Changes to a nanobody designed against a bacterial dehydratase

The target is 3-hydroxyacyl-ACP dehydratase from a Bacteroidales bacterium.

Target sequence: MLKDDFYSLVEGTCDTEGNYLCKLRLNASHEIYQAHFPGNPITPGACIVQIAKELSELMIDKSIIITEIKNLKFIHVIVPHEFPEVNFQLALTRKEEDEIFSAKVLVFAGEMVFAKCNFCYLTIRG

Starting nanobody, numbered sequentially along the chain: EVQLQASGGGLVQAGGSLRLSCAASRSIVGKRNMGWYRQAPGKQRELVASILSTGFTMYPDSVKGRFAISRDNAENTVYLQMNSLKPEDTAVYYCNTPPFILGPFWGQGTQVTVSS

Modelled complex:
Amino acid sequence: MLKDDFYSLVEGTCDTEGNYLCKLRLNASHEIYQAHFPGNPITPGACIVQIAKELSELMIDKSIIITEIKNLKFIHVIVPHEFPEVNFQLALTRKEEDEIFSAKVLVFAGEMVFAKCNFCYLTIRG
Amino acid sequence: EVQLQASGGGLVQAGGSLRLSCAASRSIVGKRNMGWYRQAPGKQRELVASILSTGFTMYPDSVKGRFAISRDNAENTVYLQMNSLKPEDTAVYYCNTPPFILGPFWGQGTQVTVSS
Repeated sequence: MLKDDFYSLVEGTCDTEGNYLCKLRLNASHEIYQAHFPGNPITPGACIVQIAKELSELMIDKSIIITEIKNLKFIHVIVPHEFPEVNFQLALTRKEEDEIFSAKVLVFAGEMVFAKCNFCYLTIRG
Repeated sequence: EVQLQASGGGLVQAGGSLRLSCAASRSIVGKRNMGWYRQAPGKQRELVASILSTGFTMYPDSVKGRFAISRDNAENTVYLQMNSLKPEDTAVYYCNTPPFILGPFWGQGTQVTVSS
């Protein structure tokens, strides 16, 4: 789990339709950045997907299992020194009849778009 | 399962304040995400404040800076402080968990009327 270690949620907005805008602060001193890469820290793509998963779990108040990743694009690298705060826009949809859940994620700061990720997921019931 | 009772509504002049309370029948405050919603006549119900189980709060732009959600875990109660009220805030206010937990049960709401 990366929450409150690799990043922290500092601000957010929401609506009743499952849309969330989350502002995160990245921990530029984290050991992941020392490993990726010494002297040239960049945010790994796997961390972006993990953050999107953790934020989705937080907003729906349930654990999820990602069943399929669709349309994953890494557009610009996130250098934590240059972009210490980034936004994750999450559009979470739920189809109770089919129990098919999806997330559309946009990662950006100002006009700079870093990544787009769509995934399908299941919730852990009970 | 869980019953939520909203109270504290009333008539207030524009620019005024009200504090709403939401008492839960089971110990869920501090363990589950909670939210305040409102519905004006002829309008769809909308979220106006959310407090996550972690204590993190979120607001739509229409009320950000004017409304504050808080909780008292020991009293199993969630609050909504509404400041700088406007006539467009007139609505029945409800508390609930996000739709993924309680489904469609909204319980009893409390009427807030803001006069100009």

All structures and binding effects described here are predicted by computation, and none has been measured.

With M58V in CDR2, the binder is predicted to bind the target far worse than the starting design. Binder M58 lies against target G12, T13, C14, Y20 and M59, bridging strand and helix residues. The mutant has no reliable pose, probably because the short, branched valine cannot fill the space that a long, flexible methionine does.

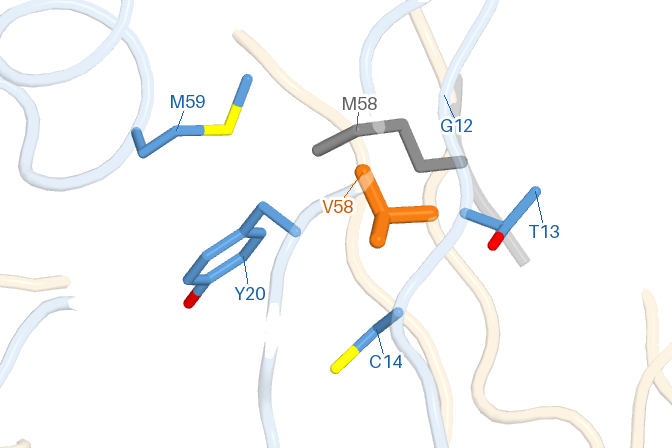
M58V is shown with target G12, T13, C14, Y20 and M59, with the old side chain gray, the new one orange and the target's residues blue. In every panel, a dashed line is a polar contact in that particular model; only those that persist from model to model count as bonds in the text.

Predicted affinity after N33H, in CDR1, is greatly reduced. Binder N33 hydrogen-bonds to the backbone of target L58 at a helix end, rests against the loop residue D61 and bonds to it through its own backbone. The mutant cannot be placed with confidence, suggesting that a bulkier ring does not reproduce the amide's fit.

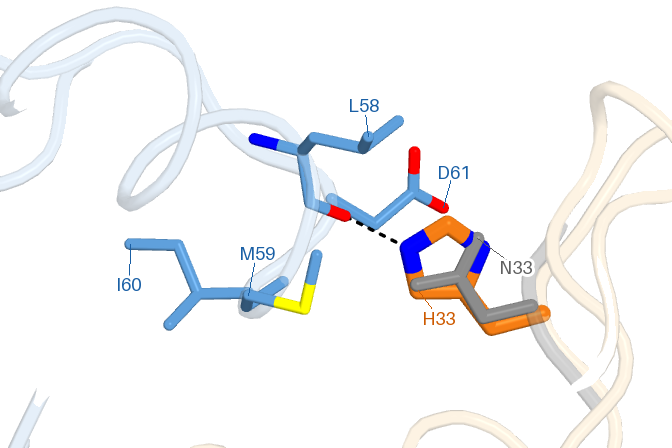
N33H is shown with target L58, M59, I60 and D61.

The binder with N33G and F56Y is expected to bind far less avidly than the starting design. Glycine removes the amide at position 33, while tyrosine adds a hydroxyl to a CDR2 ring that lies on target strand residues L9, V10 and E11. No dependable pose emerges, and the two effects cannot be separated.

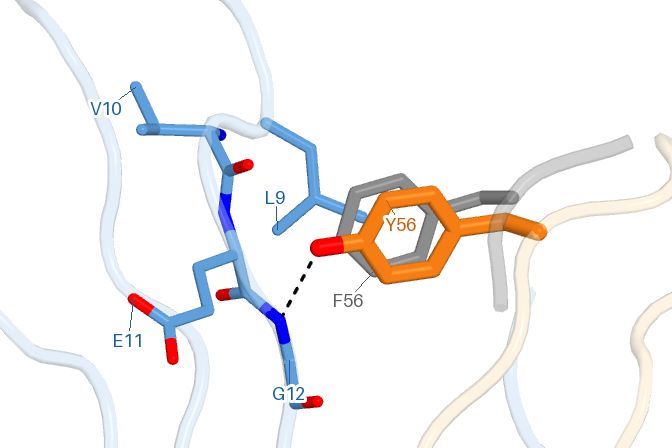
F56Y is shown with target L9, V10, E11 and G12.

Following Y59V in CDR2 and I101T in CDR3, the modelled complex is about as stable as before. Binder Y59 only grazes target G12, T13 and C14, and valine grazes T13 alone. Binder I101 has no persistent contact, whereas threonine brushes target I60, K62 and R94. Framework Y37 leaves target T16. Neither replaced side chain seems to contribute much at this stage, and the starting design is retained.

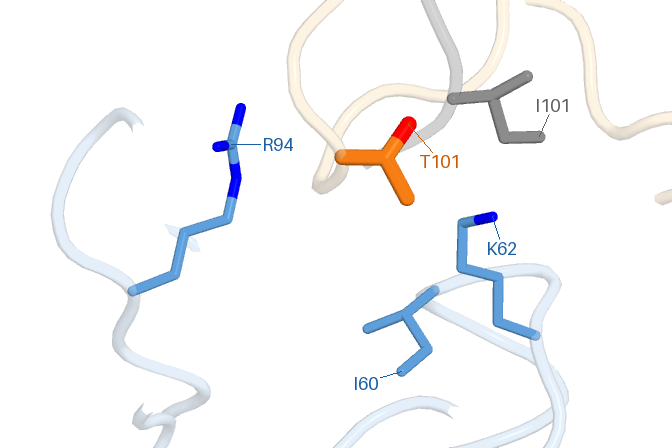
I101T is shown with target I60, K62 and R94, with the old binder laid onto the new pose.

N33D makes the binder's predicted hold much looser, and no pose is well defined. Aspartate has nearly the shape of asparagine but cannot donate a side-chain hydrogen bond to the backbone of target L58. It also brings a negative charge close to target D61, and either feature could account for the loss.

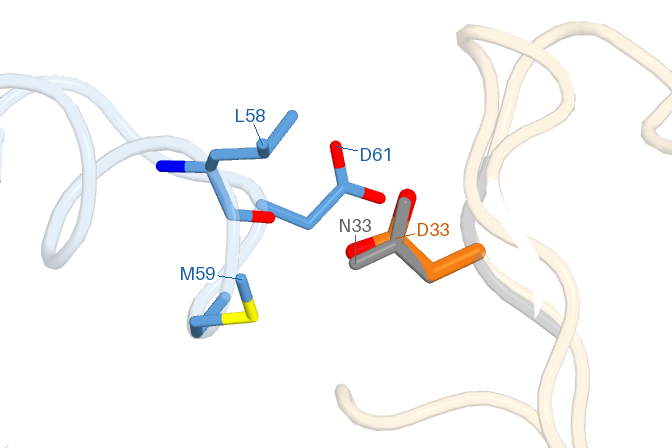
N33D is shown with target L58, M59 and D61, with the mutant laid onto the earlier design's pose.

With N33S in place, the binder is predicted to bind far worse, again without a trustworthy pose. Serine can donate a hydrogen bond but may be too short to reach the backbone of target L58. Position 33 appears to need asparagine's particular combination of length and bonding geometry.

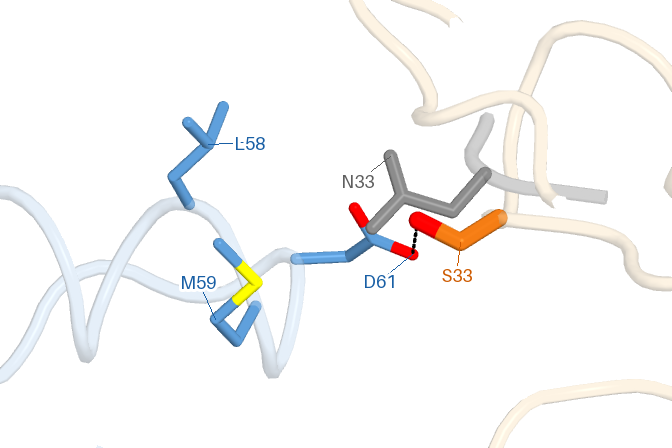
N33S is shown with target L58, M59 and D61.

Computed affinity after L52N, in CDR2, falls sharply. Binder L52 sits on the hydrophobic helix residues L58 and M59 of the target, and the mutant finds no convincing placement. Asparagine is similar in size, so the likely cost is putting a polar amide against a nonpolar surface.

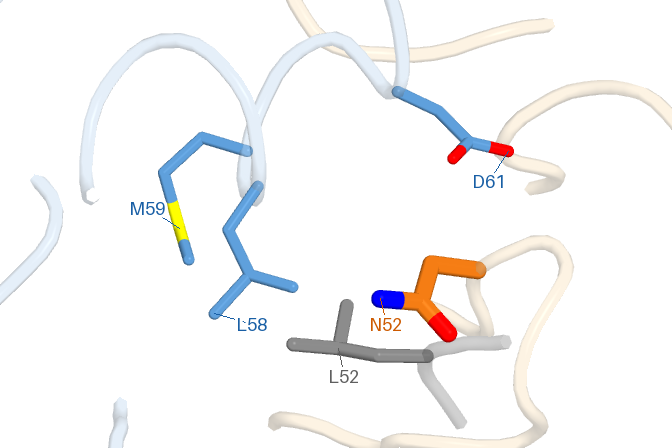
L52N is shown with target L58, M59 and D61.

The binder with T54I, P99S and L102D is expected to bind more avidly than the starting design. In CDR2, T54 only skims target K3 and L58, whereas isoleucine settles against L58, extending the hydrophobic contact with the helix. CDR3 positions 99 and 102 make no lasting contact before or after. Binder E46 replaces Y37 against target T16, and binder F56 reaches target G12. The isoleucine offers a plausible explanation, but its effect is not isolated. All three changes are carried forward.

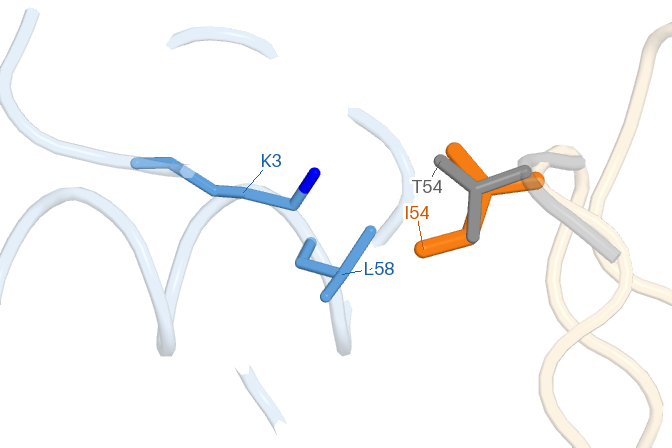
T54I is shown with target K3 and L58.

Following T57P in CDR2, the modelled complex is more stable, and this mutant becomes the best design so far. Threonine and proline both make only glancing contact with target G12, so the gain appears indirect. The backbone of framework L47 now hydrogen-bonds to target T16, while binder F100 and I101 reach target R94 and T123, respectively. Proline may restrain the backbone in a shape that seats the whole binder better.

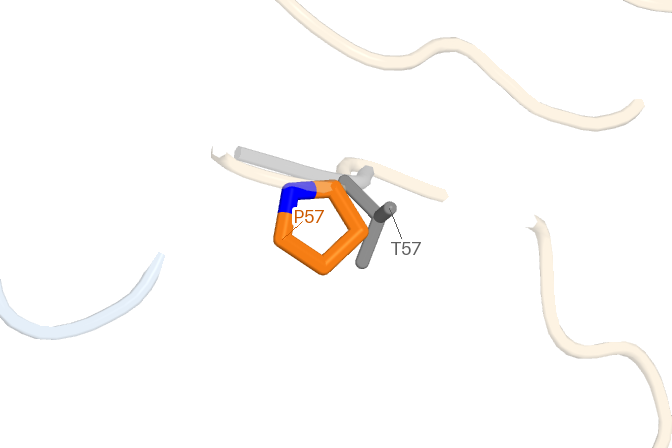
T57P is shown, with no target residue close enough to be drawn.

F56L loosens the predicted hold relative to the best design so far. Phenylalanine covers target L9, V10 and E11, but leucine reaches only L9. The bond from binder L47 to target T16 disappears, as do the contacts of binder F100 with target R94 and F101. A broad, flat ring seems to suit this strand better than a smaller aliphatic group.

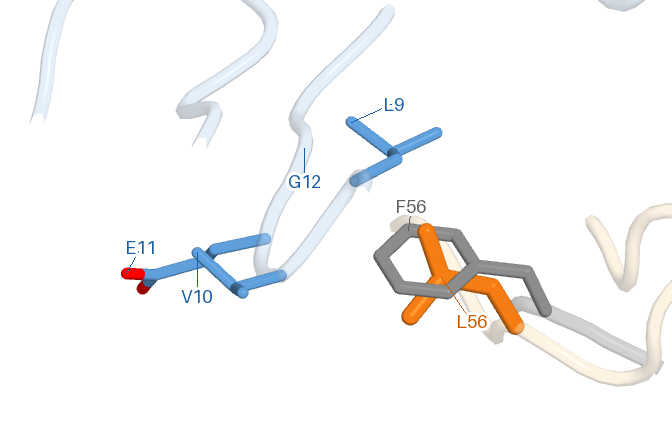
F56L is shown with target L9, V10, E11 and G12.

With N33R and I54S, the binder is predicted to bind far worse than the best design so far. Binder N33 by now bonds to the backbones of both target L58 and M59. Arginine keeps the M59 bond and the backbone bond to target D61, and it rests on and bonds to target Y20, but gives up the L58 bond and the packing on D61. Serine at 54 also loses target L58. Binder L47 gains target C14 and D15, yet the new contacts apparently do not offset the weaker grip on the helix end, for which either change may be responsible.

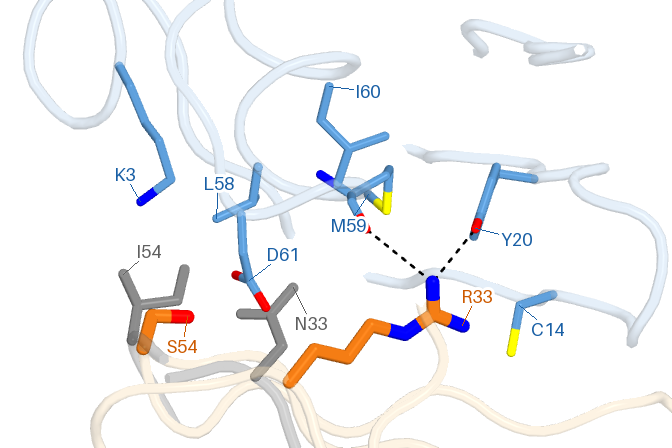
N33R and I54S are shown with target K3, C14, Y20, L58, M59, I60 and D61.

Predicted affinity after F56Y and F100T is greatly reduced. Tyrosine shifts from target L9 and V10 toward E11 and G12, bonding to the G12 backbone. In CDR3, threonine keeps none of the contacts that F100 makes with target I60, T93, R94 and F101. Two backbone hydrogen bonds also vanish, from binder L47 to target T16 and from binder Y59 to target C14. Both changes give up nonpolar contact, and neither can be singled out.

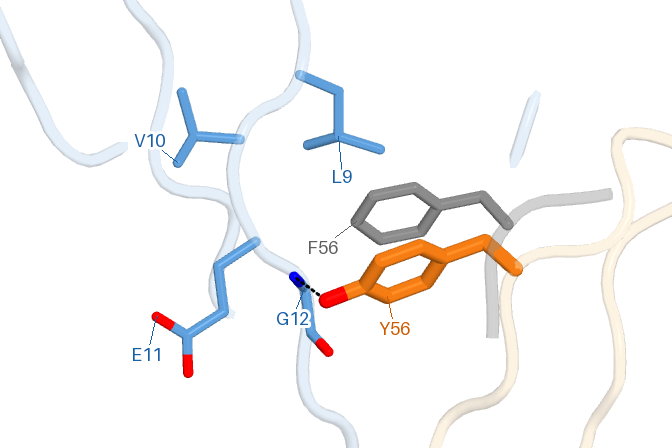
F56Y is shown with target L9, V10, E11 and G12.

The binder with P98G and F100P is expected to bind more avidly than the best design so far, and both changes are kept. Position 98 has no regular contact as either residue. P100 meets target T16 instead of the patch around target I60 that phenylalanine occupies. Binder S99 now lies against I60, binder L47 gains target C14 and D15, and binder I101 leaves target T123. Exchanging flexible and rigid positions probably reshapes CDR3, making the aromatic ring dispensable in this arrangement.

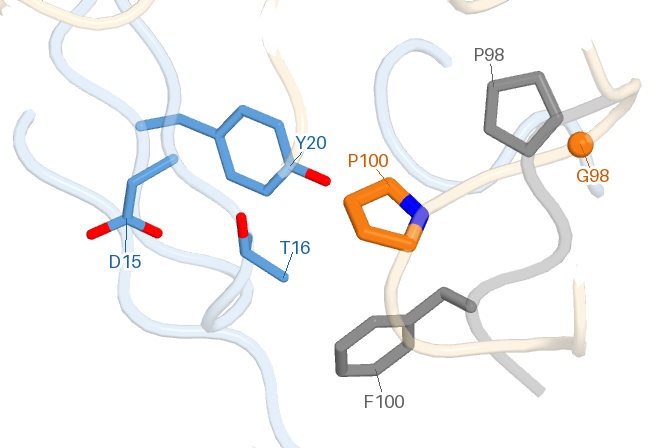
F100P and P98G are shown with target D15, T16 and Y20, with the old binder laid onto the new pose.

Following L52V and Y59P, the modelled complex is far less stable and has no credible pose. Valine shortens the side chain resting on target L58 and M59. Binder Y59 shares a backbone hydrogen bond with target C14, which proline could disrupt because it lacks an amide hydrogen and restricts the chain. Either change might suffice.

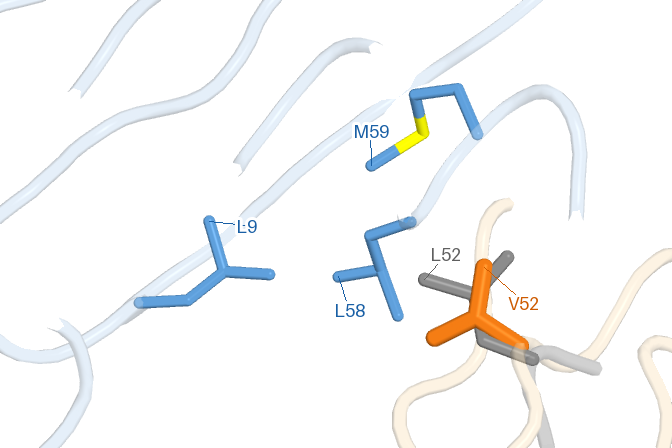
L52V is shown with target L9, L58 and M59.

Together, P57F and I101V make the predicted hold much looser. Phenylalanine, like proline, only grazes target G12, but it removes the backbone restraint. Binder I101 now nestles against target I60, L92 and F101, of which valine retains only F101. Binder L47 loses target C14, D15 and its bond to T16, while binder E46, F56 and P60 gain target T16, G12 and D15, respectively. The binder seems to sit differently, though each change's share is unknown.

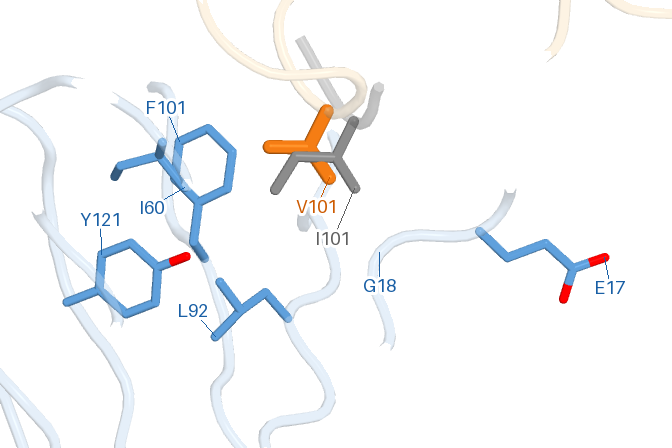
I101V is shown with target E17, G18, I60, L92, F101 and Y121.

With I54T, P57T and D102L, all returns to starting residues, the binder is predicted to bind worse than the best design so far. T54 only brushes target L58, and position 57 stays marginal to target G12. Binder D102, which now forms a salt bridge with target K62, gives way to a leucine that lies on target I60, K62 and F101 and bonds through its backbone to R94. Binder F56 also gains target G12. These added contacts apparently fail to repay the combined loss of the isoleucine, proline and charge pair.

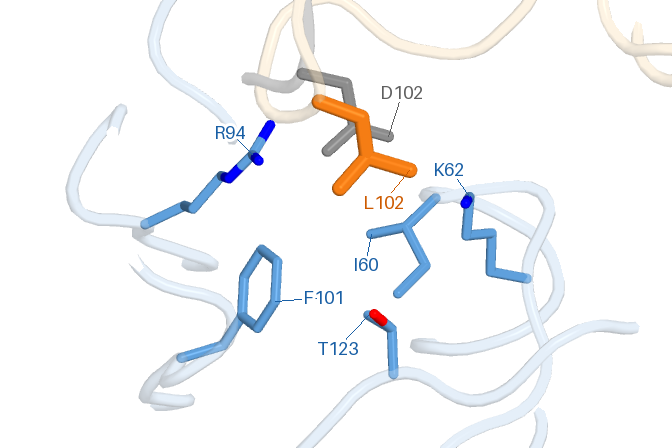
D102L is shown with target I60, K62, R94, F101 and T123.

The best design overall carries T54I, T57P, P98G, P99S, F100P and L102D. It is predicted to bind far better than the starting design, with moderate confidence in the modelled interface.

Final sequence: EVQLQASGGGLVQAGGSLRLSCAASRSIVGKRNMGWYRQAPGKQRELVASILSIGFPMYPDSVKGRFAISRDNAENTVYLQMNSLKPEDTAVYYCNTGSPIDGPFWGQGTQVTVSS

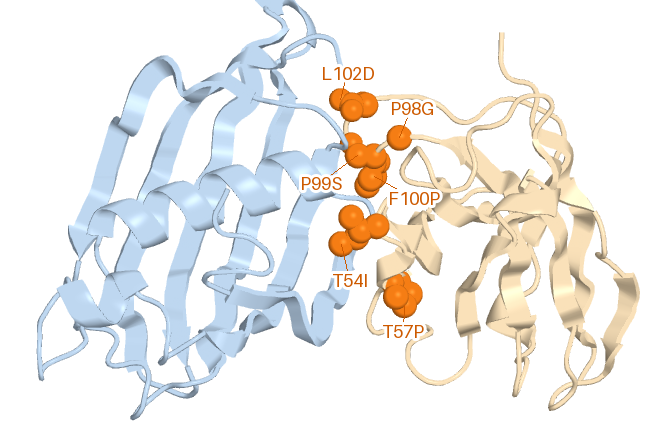
The whole final complex is shown with the target pale blue, the binder pale orange and the side chains that differ from the start as orange spheres.

Against this target, the predictions favor a binder that grips both the strand from L9 to D15 and the helix end from L58 to I60. The preferred binder residues are asparagine at 33 for hydrogen bonds at the helix end, phenylalanine at 56 along the strand, and a long, flexible methionine at 58 between the two. Hydrophobic L52 and I54 cover the helix, proline at 57 seems to support the pose, and binder L47 and Y59 supply backbone bonds to target T16 and C14.

In CDR3, the predictions favor G98 and P100 together, with I101 against target I60, L92 and F101. Binder R32 and D102 pair with the opposite charges of target D61 and K62, although neither is tested alone. Changes to avoid include replacing N33, shortening the side chains at 56 or 58, making position 52 polar, and disturbing the backbone bonds to the target.